# A helical minibinder on the surface of TpF1

The binder covers a mostly helical surface of antigen TpF1 from Treponema pallidum. On one side, alanine and leucine side chains lead into a loop with exposed backbone groups. On the other, a helix presents a tyrosine among charged residues.

Target sequence: NMCTDGKKYHSTATSAAVGASAPGVPDARAIAAICEQLRQHVADLGVLYIKLHNYHWHIYGIEFKQVHELLEEYYVSVTEAFDTIAERLLQLGAQAPASMAEYLALSGIAEETEKEITIVSALARVKRDFEYLSTRFSQTQVLAAESGDAVTDGIITDILRTLGKAIWMLGATLKA

Starting minibinder, 64 residues: GEEDDLDPDNIYSKAGPAKLERQRLKNQIDRAEFDLEMALGDDDPEEARAVLAKLRALRAALDA

The predicted pose of the binder on its target:
Amino acid sequence: NMCTDGKKYHSTATSAAVGASAPGVPDARAIAAICEQLRQHVADLGVLYIKLHNYHWHIYGIEFKQVHELLEEYYVSVTEAFDTIAERLLQLGAQAPASMAEYLALSGIAEETEKEITIVSALARVKRDFEYLSTRFSQTQVLAAESGDAVTDGIITDILRTLGKAIWMLGATLKA
Amino acid sequence: GEEDDLDPDNIYSKAGPAKLERQRLKNQIDRAEFDLEMALGDDDPEEARAVLAKLRALRAALDA
Repeated sequence: NMCTDGKKYHSTATSAAVGASAPGVPDARAIAAICEQLRQHVADLGVLYIKLHNYHWHIYGIEFKQVHELLEEYYVSVTEAFDTIAERLLQLGAQAPASMAEYLALSGIAEETEKEITIVSALARVKRDFEYLSTRFSQTQVLAAESGDAVTDGIITDILRTLGKAIWMLGATLKA
Repeated sequence: GEEDDLDPDNIYSKAGPAKLERQRLKNQIDRAEFDLEMALGDDDPEEARAVLAKLRALRAALDA
């Protein structure tokens, strides 16, 4: 358990030797930093999952059916990323946030509070949230790469590819 | 116990909600700073002003 390891070695004389990671294995501080970012990502995706459902149910406009179905594709992708990142936390020896209180505290994605929202407004807000996620995931990817955590790096690459396609398509949709 | 109630890292303790609210404000500030950067990049002065007003309010709430 690199993130919450209860096995503390109290050897101060050889701290570098005891605390140092083997070559090719990230050290405990790097893993803790990655886990902290992953917890924020779980919270963001949890909030966004509900927000996408809100839009899926409550948008209105001439293209309702197409956007209704698109939002479903998005929250399916979001929940897949959500589970993948939460399980990566477990693989790294950490716990994943699993309460609504933690999600609201950690997330930079605001809940949607309007009860009636146009398709254009909803899609613009979704695009901005995806751009925010893309920025945050990119920051975590740099950290993972610098730390030698190739698995986290790869997970994030897959998510960024999906976000990038979605952002591009939303941009084209909103310009038309 | 009272020690449990004063543990801010336990989100369900008496001290937990205050720590959660500070975390929420800090994260909302970070998001607002991102939103401001996007509004400026989009050359959208109405949005930039709205986000600045939100950011000022969030910073005041964090300092209170």

The binder lays its helix 2 across this surface. Its L20 and R24 rest on target A105, while its N27, Q28 and R31 hydrogen-bond to the target backbone at L106, S107 and G108. Farther along, binder F34, M38 and D42 meet the target helix that carries R128 and Y132.

All structures and outcomes described here are computed by a model, and none is measured. Each mutant is compared with the parent sequence, meaning the best design up to that point.

## Helix 2 and the loop before it

The mutant N27->S/E37->K is predicted to improve binding. Serine, like the larger asparagine, touches target L106 and hydrogen-bonds to its backbone, and position 37 has no lasting target contact with either charge. The contacts do not explain the gain. Both swaps enter the parent sequence.

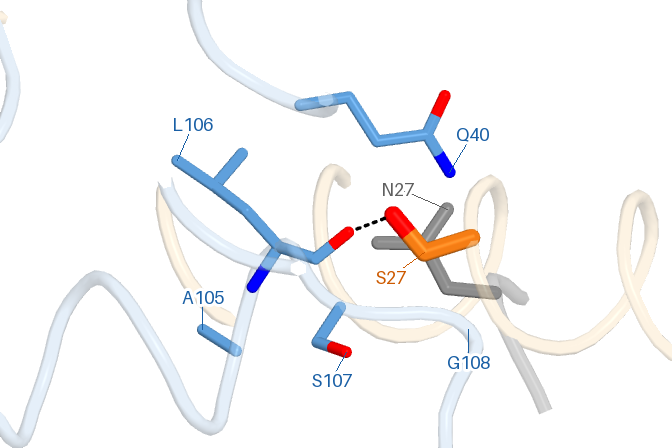
N27->S near target Q40 and A105 to G108, with the old side chain gray, the new one orange and target residues blue. These views use one predicted model apiece and draw its polar contacts as dashes; some don't hold up in repeat predictions, and the text doesn't count them.

With I11->P/D63->A, the modelled interaction stays about the same. Binder residue 11 moves from target E102 to A101, and residue 63, in helix 3, remains out of contact. Binder Y12 and L20 also reach A101, perhaps offsetting losses such as the hydrogen bond from binder Q28 to target S107. Neither swap is kept.

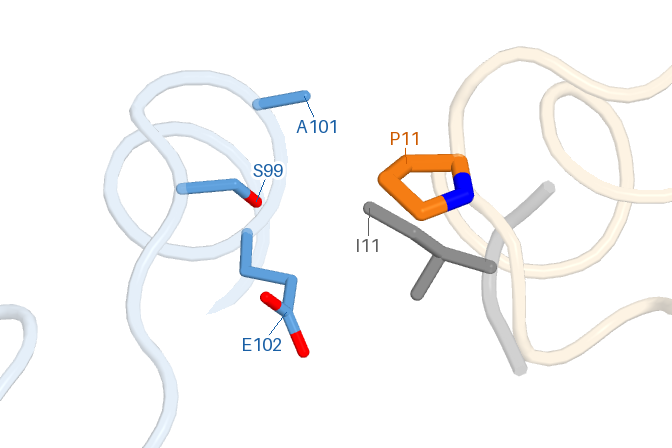
I11->P beside target S99, A101 and E102.

R24->I/D42->Q is expected to be a weaker binder. Isoleucine still rests on target A105, but neutral glutamine cannot replace the salt bridge from binder D42 to target R128. The binder shifts, and its L20 and S27 lose their packing against target A105 and L106. Either swap could be responsible.

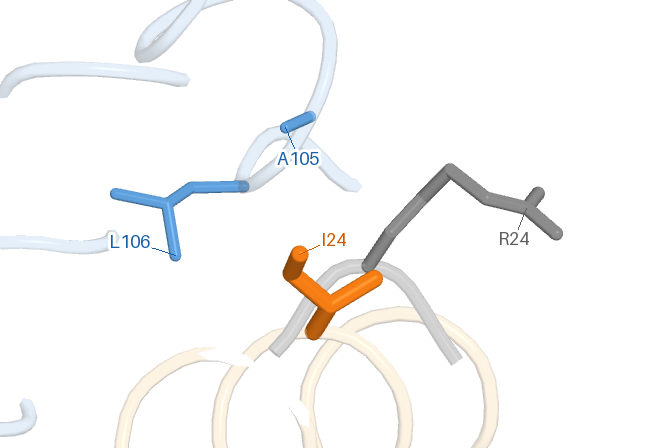
R24->I with target A105 and L106.

L20->M/Q23->V leaves predicted binding essentially unchanged and is not adopted. Methionine lies against target E102, whereas leucine lies against A105, and binder I11 loses its own contact with E102. Valine takes over glutamine's contact with target L106, which suggests that position 23 does not need a polar group.

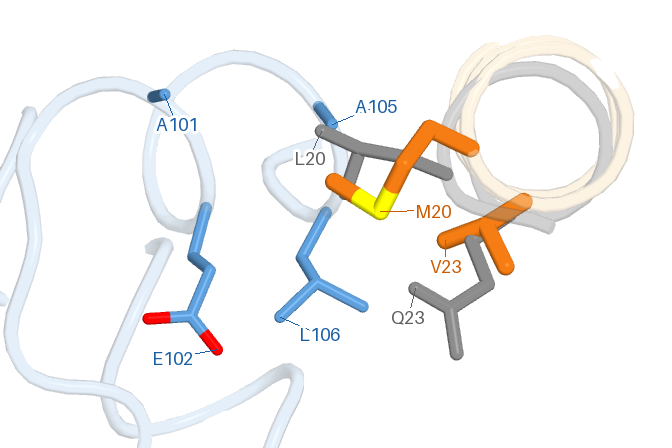
L20->M/Q23->V facing target A101, E102, A105 and L106.

## The surface around target Y132, and the binder loop

I11->N/R31->V is far less likely to bind, by the model. In the parent sequence, I11 touches target E102, while R31 lies on target G108 and Y132, hydrogen-bonds to the G108 backbone and forms a salt bridge with target D129. A short, nonpolar valine can supply neither polar interaction. This is a plausible cause, but the mutant cannot be placed reliably on the target, and the loop swap may contribute.

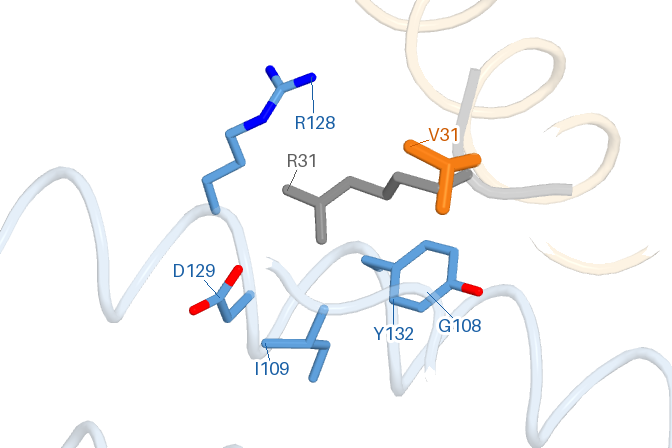
R31->V among target G108, I109, R128, D129 and Y132.

R31->V/F34->Y is predicted to impair binding severely. Again no dependable bound arrangement emerges, so the effect of adding a hydroxyl to F34, which normally sits against target R128, E131, Y132 and T135, cannot be read. The swap shared with the previous mutant points to the loss of arginine as the likely problem.

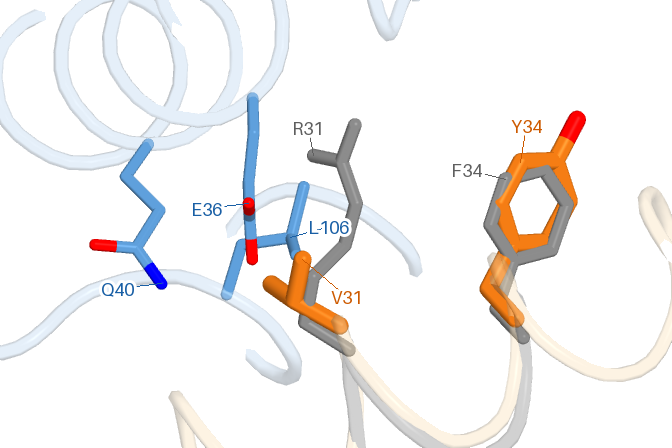
R31->V/F34->Y, with the old binder laid onto the new pose, near target E36, Q40 and L106.

For I11->P/A50->G, expected binding is about level with that of the parent sequence, which stays in place. Proline only grazes target S99 and E102, and residue 50 has no stable target contact before or after. A hydrogen bond appears between binder D30 and target Q40 as the one from binder Q28 to target S107 disappears. Isoleucine at 11 thus seems dispensable.

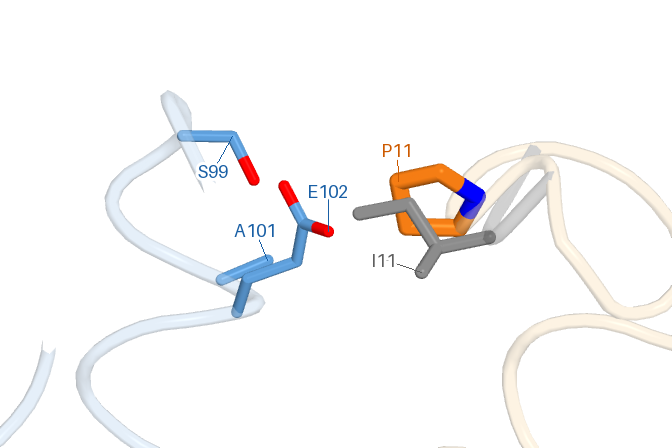
I11->P near target S99, A101 and E102.

The modelled interaction gets much weaker with F34->D/M38->Y. Aspartate touches target Y132 and hydrogen-bonds to T135, but gives up the ring's contacts with R128 and E131, both of which the new tyrosine touches. Target R128 also trades its salt bridge with binder D42 for one with D35. Replacing a broad nonpolar face with a negative charge near target E131 is probably costly, although the tyrosine may share the blame.

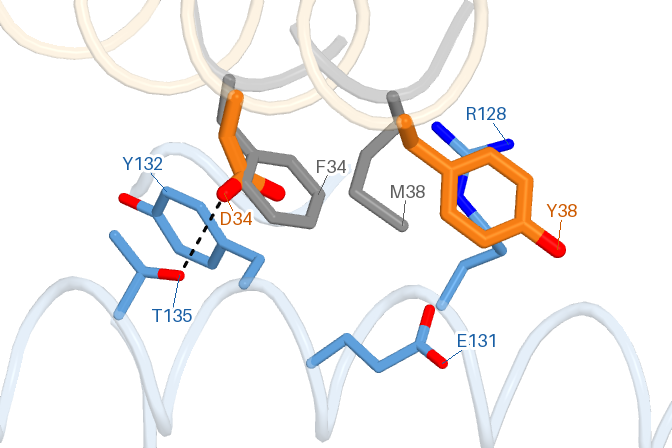
F34->D/M38->Y against target R128, E131, Y132 and T135.

S27->W/R31->N is expected to be a far weaker binder. The old side chains hydrogen-bond to the target backbone at L106 and G108, whereas the mutant has no trustworthy placement. Asparagine lacks arginine's reach and charge, and tryptophan may be too bulky for the serine's site.

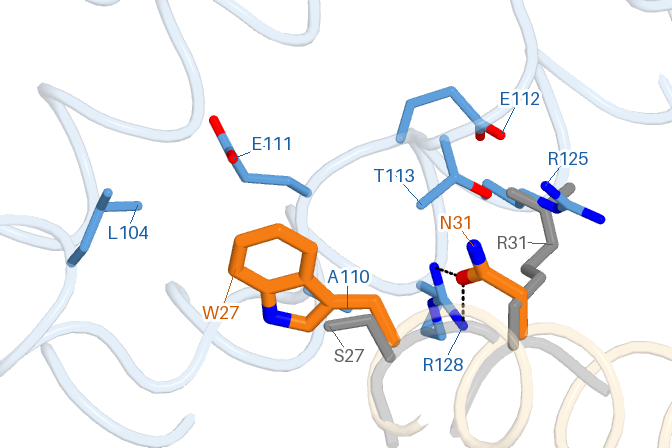
S27->W/R31->N, with the old binder laid onto the new pose, near target L104, A110 to T113, R125 and R128.

R24->F/F34->I makes little difference to predicted binding and is set aside. Residue 24 stays on target A105 and adds a hydrogen bond between the backbones. Isoleucine keeps target Y132 and T135 and reaches R136 in place of R128 and E131. Position 34 therefore seems able to do without a ring. The salt bridge from binder D42 to target R128 is lost with no net penalty, so it too appears replaceable.

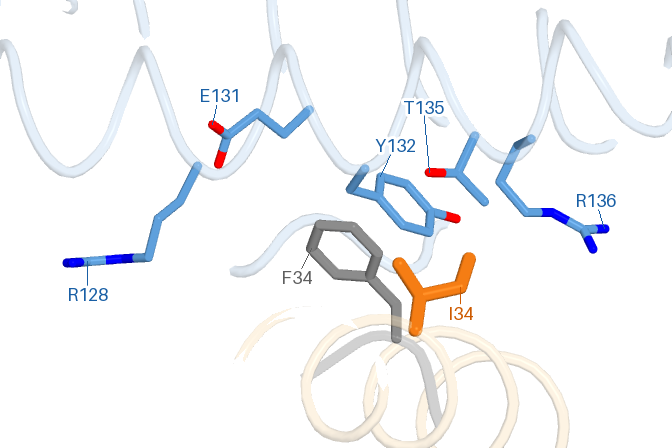
F34->I with target R128, E131, Y132, T135 and R136.

By the model, F34->M/M38->Y is less likely to bind. Methionine at 34 touches the same target residues as isoleucine does, and tyrosine at 38 keeps target R128 while adding E131 and a hydrogen bond to T135. However, binder S27 and Q28 lose their hydrogen bonds to the target backbone. Both mutants carrying Y38 loosen this region, so the larger ring may tilt the helix, though neither isolates that swap.

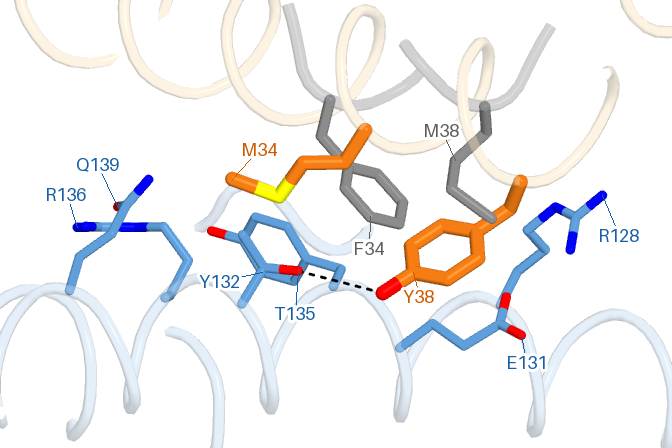
F34->M/M38->Y beside target R128, E131, Y132, T135, R136 and Q139.

## Helix 2 from its start to target L106 and G108

The single swap P17->K is predicted to improve binding and joins the parent sequence. Neither residue holds a contact with the target, so the contacts offer no explanation. Lysine might alter the start of helix 2, or its positive charge might help an acidic binder approach acidic parts of the target.

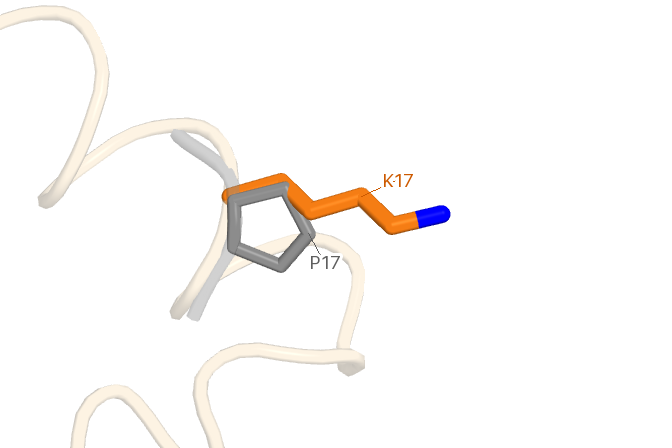
P17->K, with no target residue close enough to be drawn.

The reversal S27->N has no appreciable effect on the modelled interaction, and serine stays. Asparagine keeps the packing and backbone hydrogen bond at target L106 and also touches target Q40. Since the two residues are interchangeable here, the earlier gain from N27->S/E37->K may owe more to the lysine.

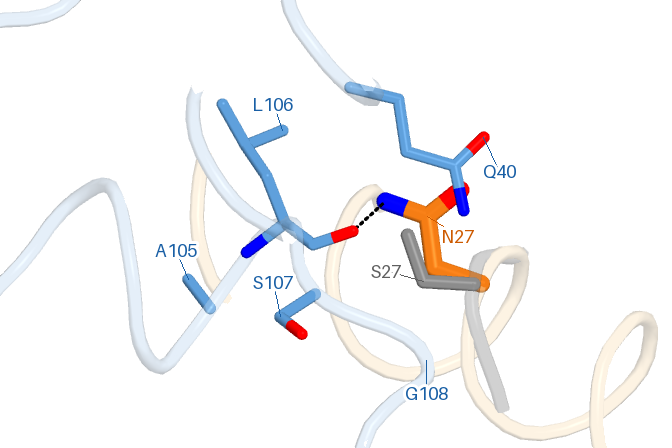
S27->N near target Q40 and A105 to G108.

S27->M/R31->W is predicted to impair binding. Methionine spreads over target Q40, L106, S107 and G108 but lacks serine's hydrogen bond. Tryptophan lies against target R128 and Y132, without arginine's bond to G108 or salt bridge to D129. The added bulk apparently does not repay the lost polar interactions.

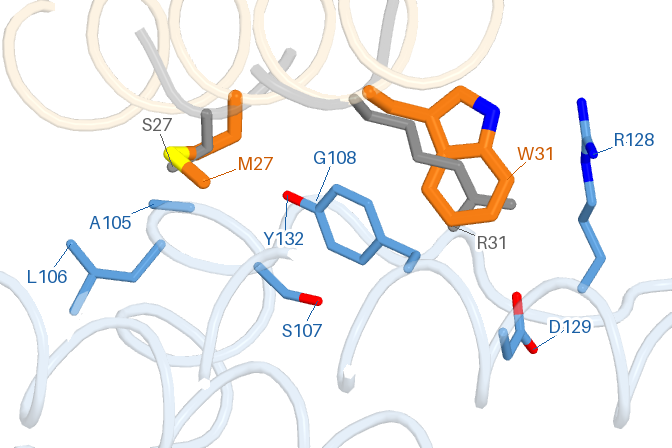
S27->M/R31->W with target A105 to G108, R128, D129 and Y132.

With Q23->V/S27->M, the modelled interaction gets stronger, and both swaps are carried forward. Valine keeps the contact with target L106, while methionine gives up the backbone hydrogen bond and lies against target L106 and Q40. More nonpolar surroundings plausibly suit the leucine, although neither swap can take the credit alone. The result also suggests that tryptophan is the main liability in the previous mutant.

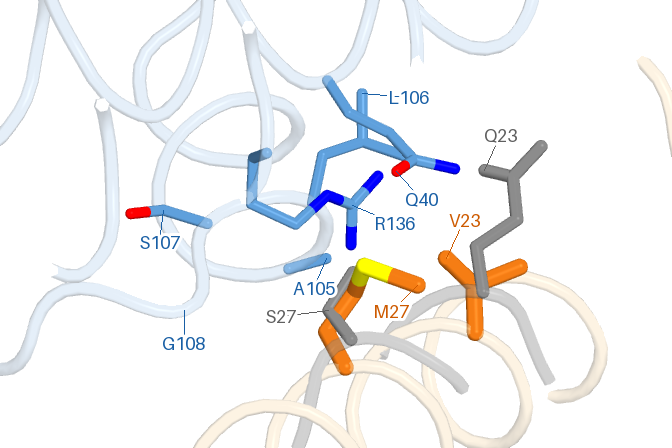
Q23->V/S27->M beside target Q40, A105 to G108 and R136.

V23->L/R31->F is expected to be a much weaker binder. Leucine touches target L106 just as valine does. Phenylalanine fits against target G108, I109, R128 and Y132, yet makes neither of arginine's polar interactions, and binder Q28 and D42 lose their links to target S107 and R128. Together with the other replacements of R31, this suggests that filling the site is not enough without charge and hydrogen bonding.

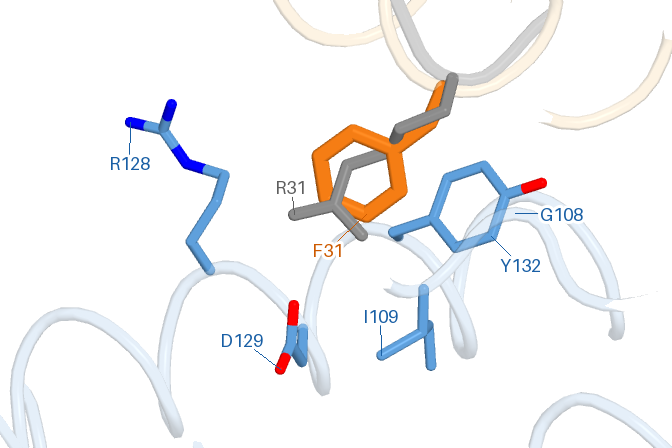
R31->F among target G108, I109, R128, D129 and Y132.

## The stretch from target S99 to L106

Y12->L is slightly less likely to bind, by the model. Tyrosine in the binder loop only brushes target S99, and leucine has no persistent contact. Its neighbour I11 leaves target E102, so the ring may help to position the loop.

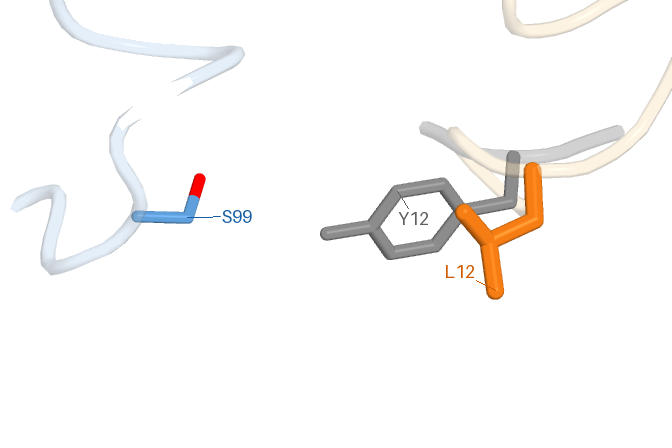
Y12->L near target S99.

The modelled interaction gets weaker with L20->I. Leucine sits on target A105, which isoleucine scarcely reaches, and binder I11 again comes away from target E102. The two side chains are equal in size, so shape is the likely cause: isoleucine branches next to the backbone and presents its bulk differently from a helix.

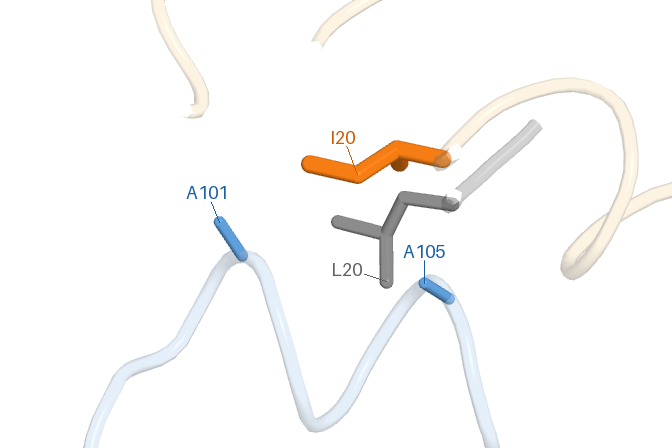
L20->I facing target A101 and A105.

M27->S/V51->T is predicted to bind about as well as the parent sequence and is not retained. Serine gives up target Q40, keeps L106 and hydrogen-bonds to the backbone of A105 and L106. Residue 51, in helix 3, stays off the target. Hydrogen bonding by a small residue and packing by a longer one seem to be comparable options at position 27.

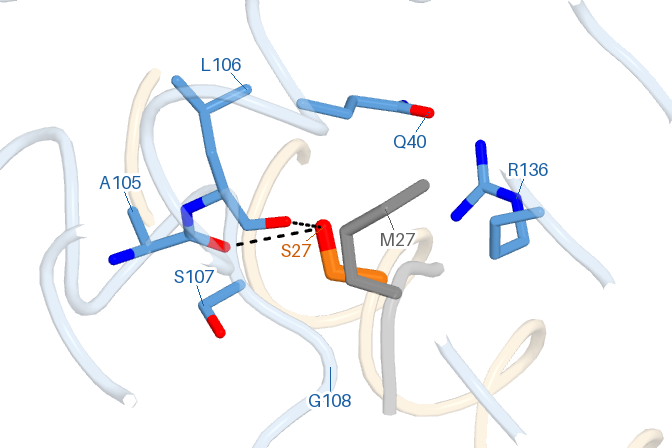
M27->S with target Q40, A105 to G108 and R136.

## The interface as a whole

The best design overall is P17->K/Q23->V/N27->M/E37->K. It is expected to be a far stronger binder than the starting design, and its interface is predicted with moderate confidence.

Final sequence: GEEDDLDPDNIYSKAGKAKLERVRLKMQIDRAEFDLKMALGDDDPEEARAVLAKLRALRAALDA

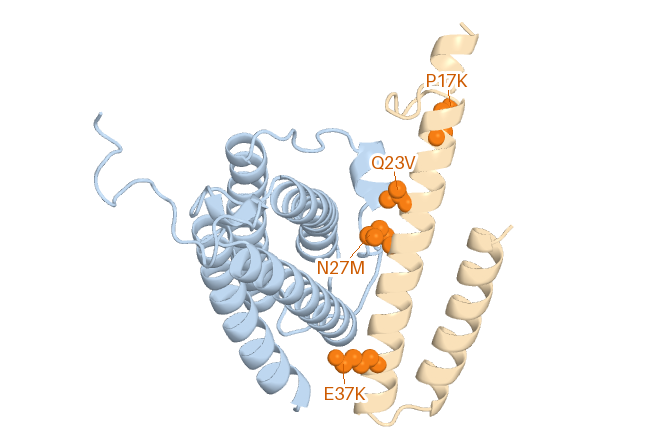
The final complex, with the target pale blue, the binder pale orange and the side chains that differ from the start as orange spheres.

Above all, the predictions favor arginine at binder position 31, where it joins target D129, Y132 and the G108 backbone. Every mutant with valine, asparagine, tryptophan or phenylalanine there fares worse, though each also carries a second swap. Position 34 appears to want a nonpolar side chain against target Y132 and T135, either phenylalanine or, alongside F24, isoleucine. Aspartate or methionine at 34 combined with tyrosine at 38 is disfavored.

Over target A105 and L106, the predictions favor leucine over isoleucine at binder position 20, and valine at 23 paired with methionine or serine at 27. Tyrosine has a slight edge over leucine at 12, and the combination R24->I/D42->Q is best avoided. Away from direct contact, lysine is favored at 17 and possibly at 37, for reasons the interface does not reveal.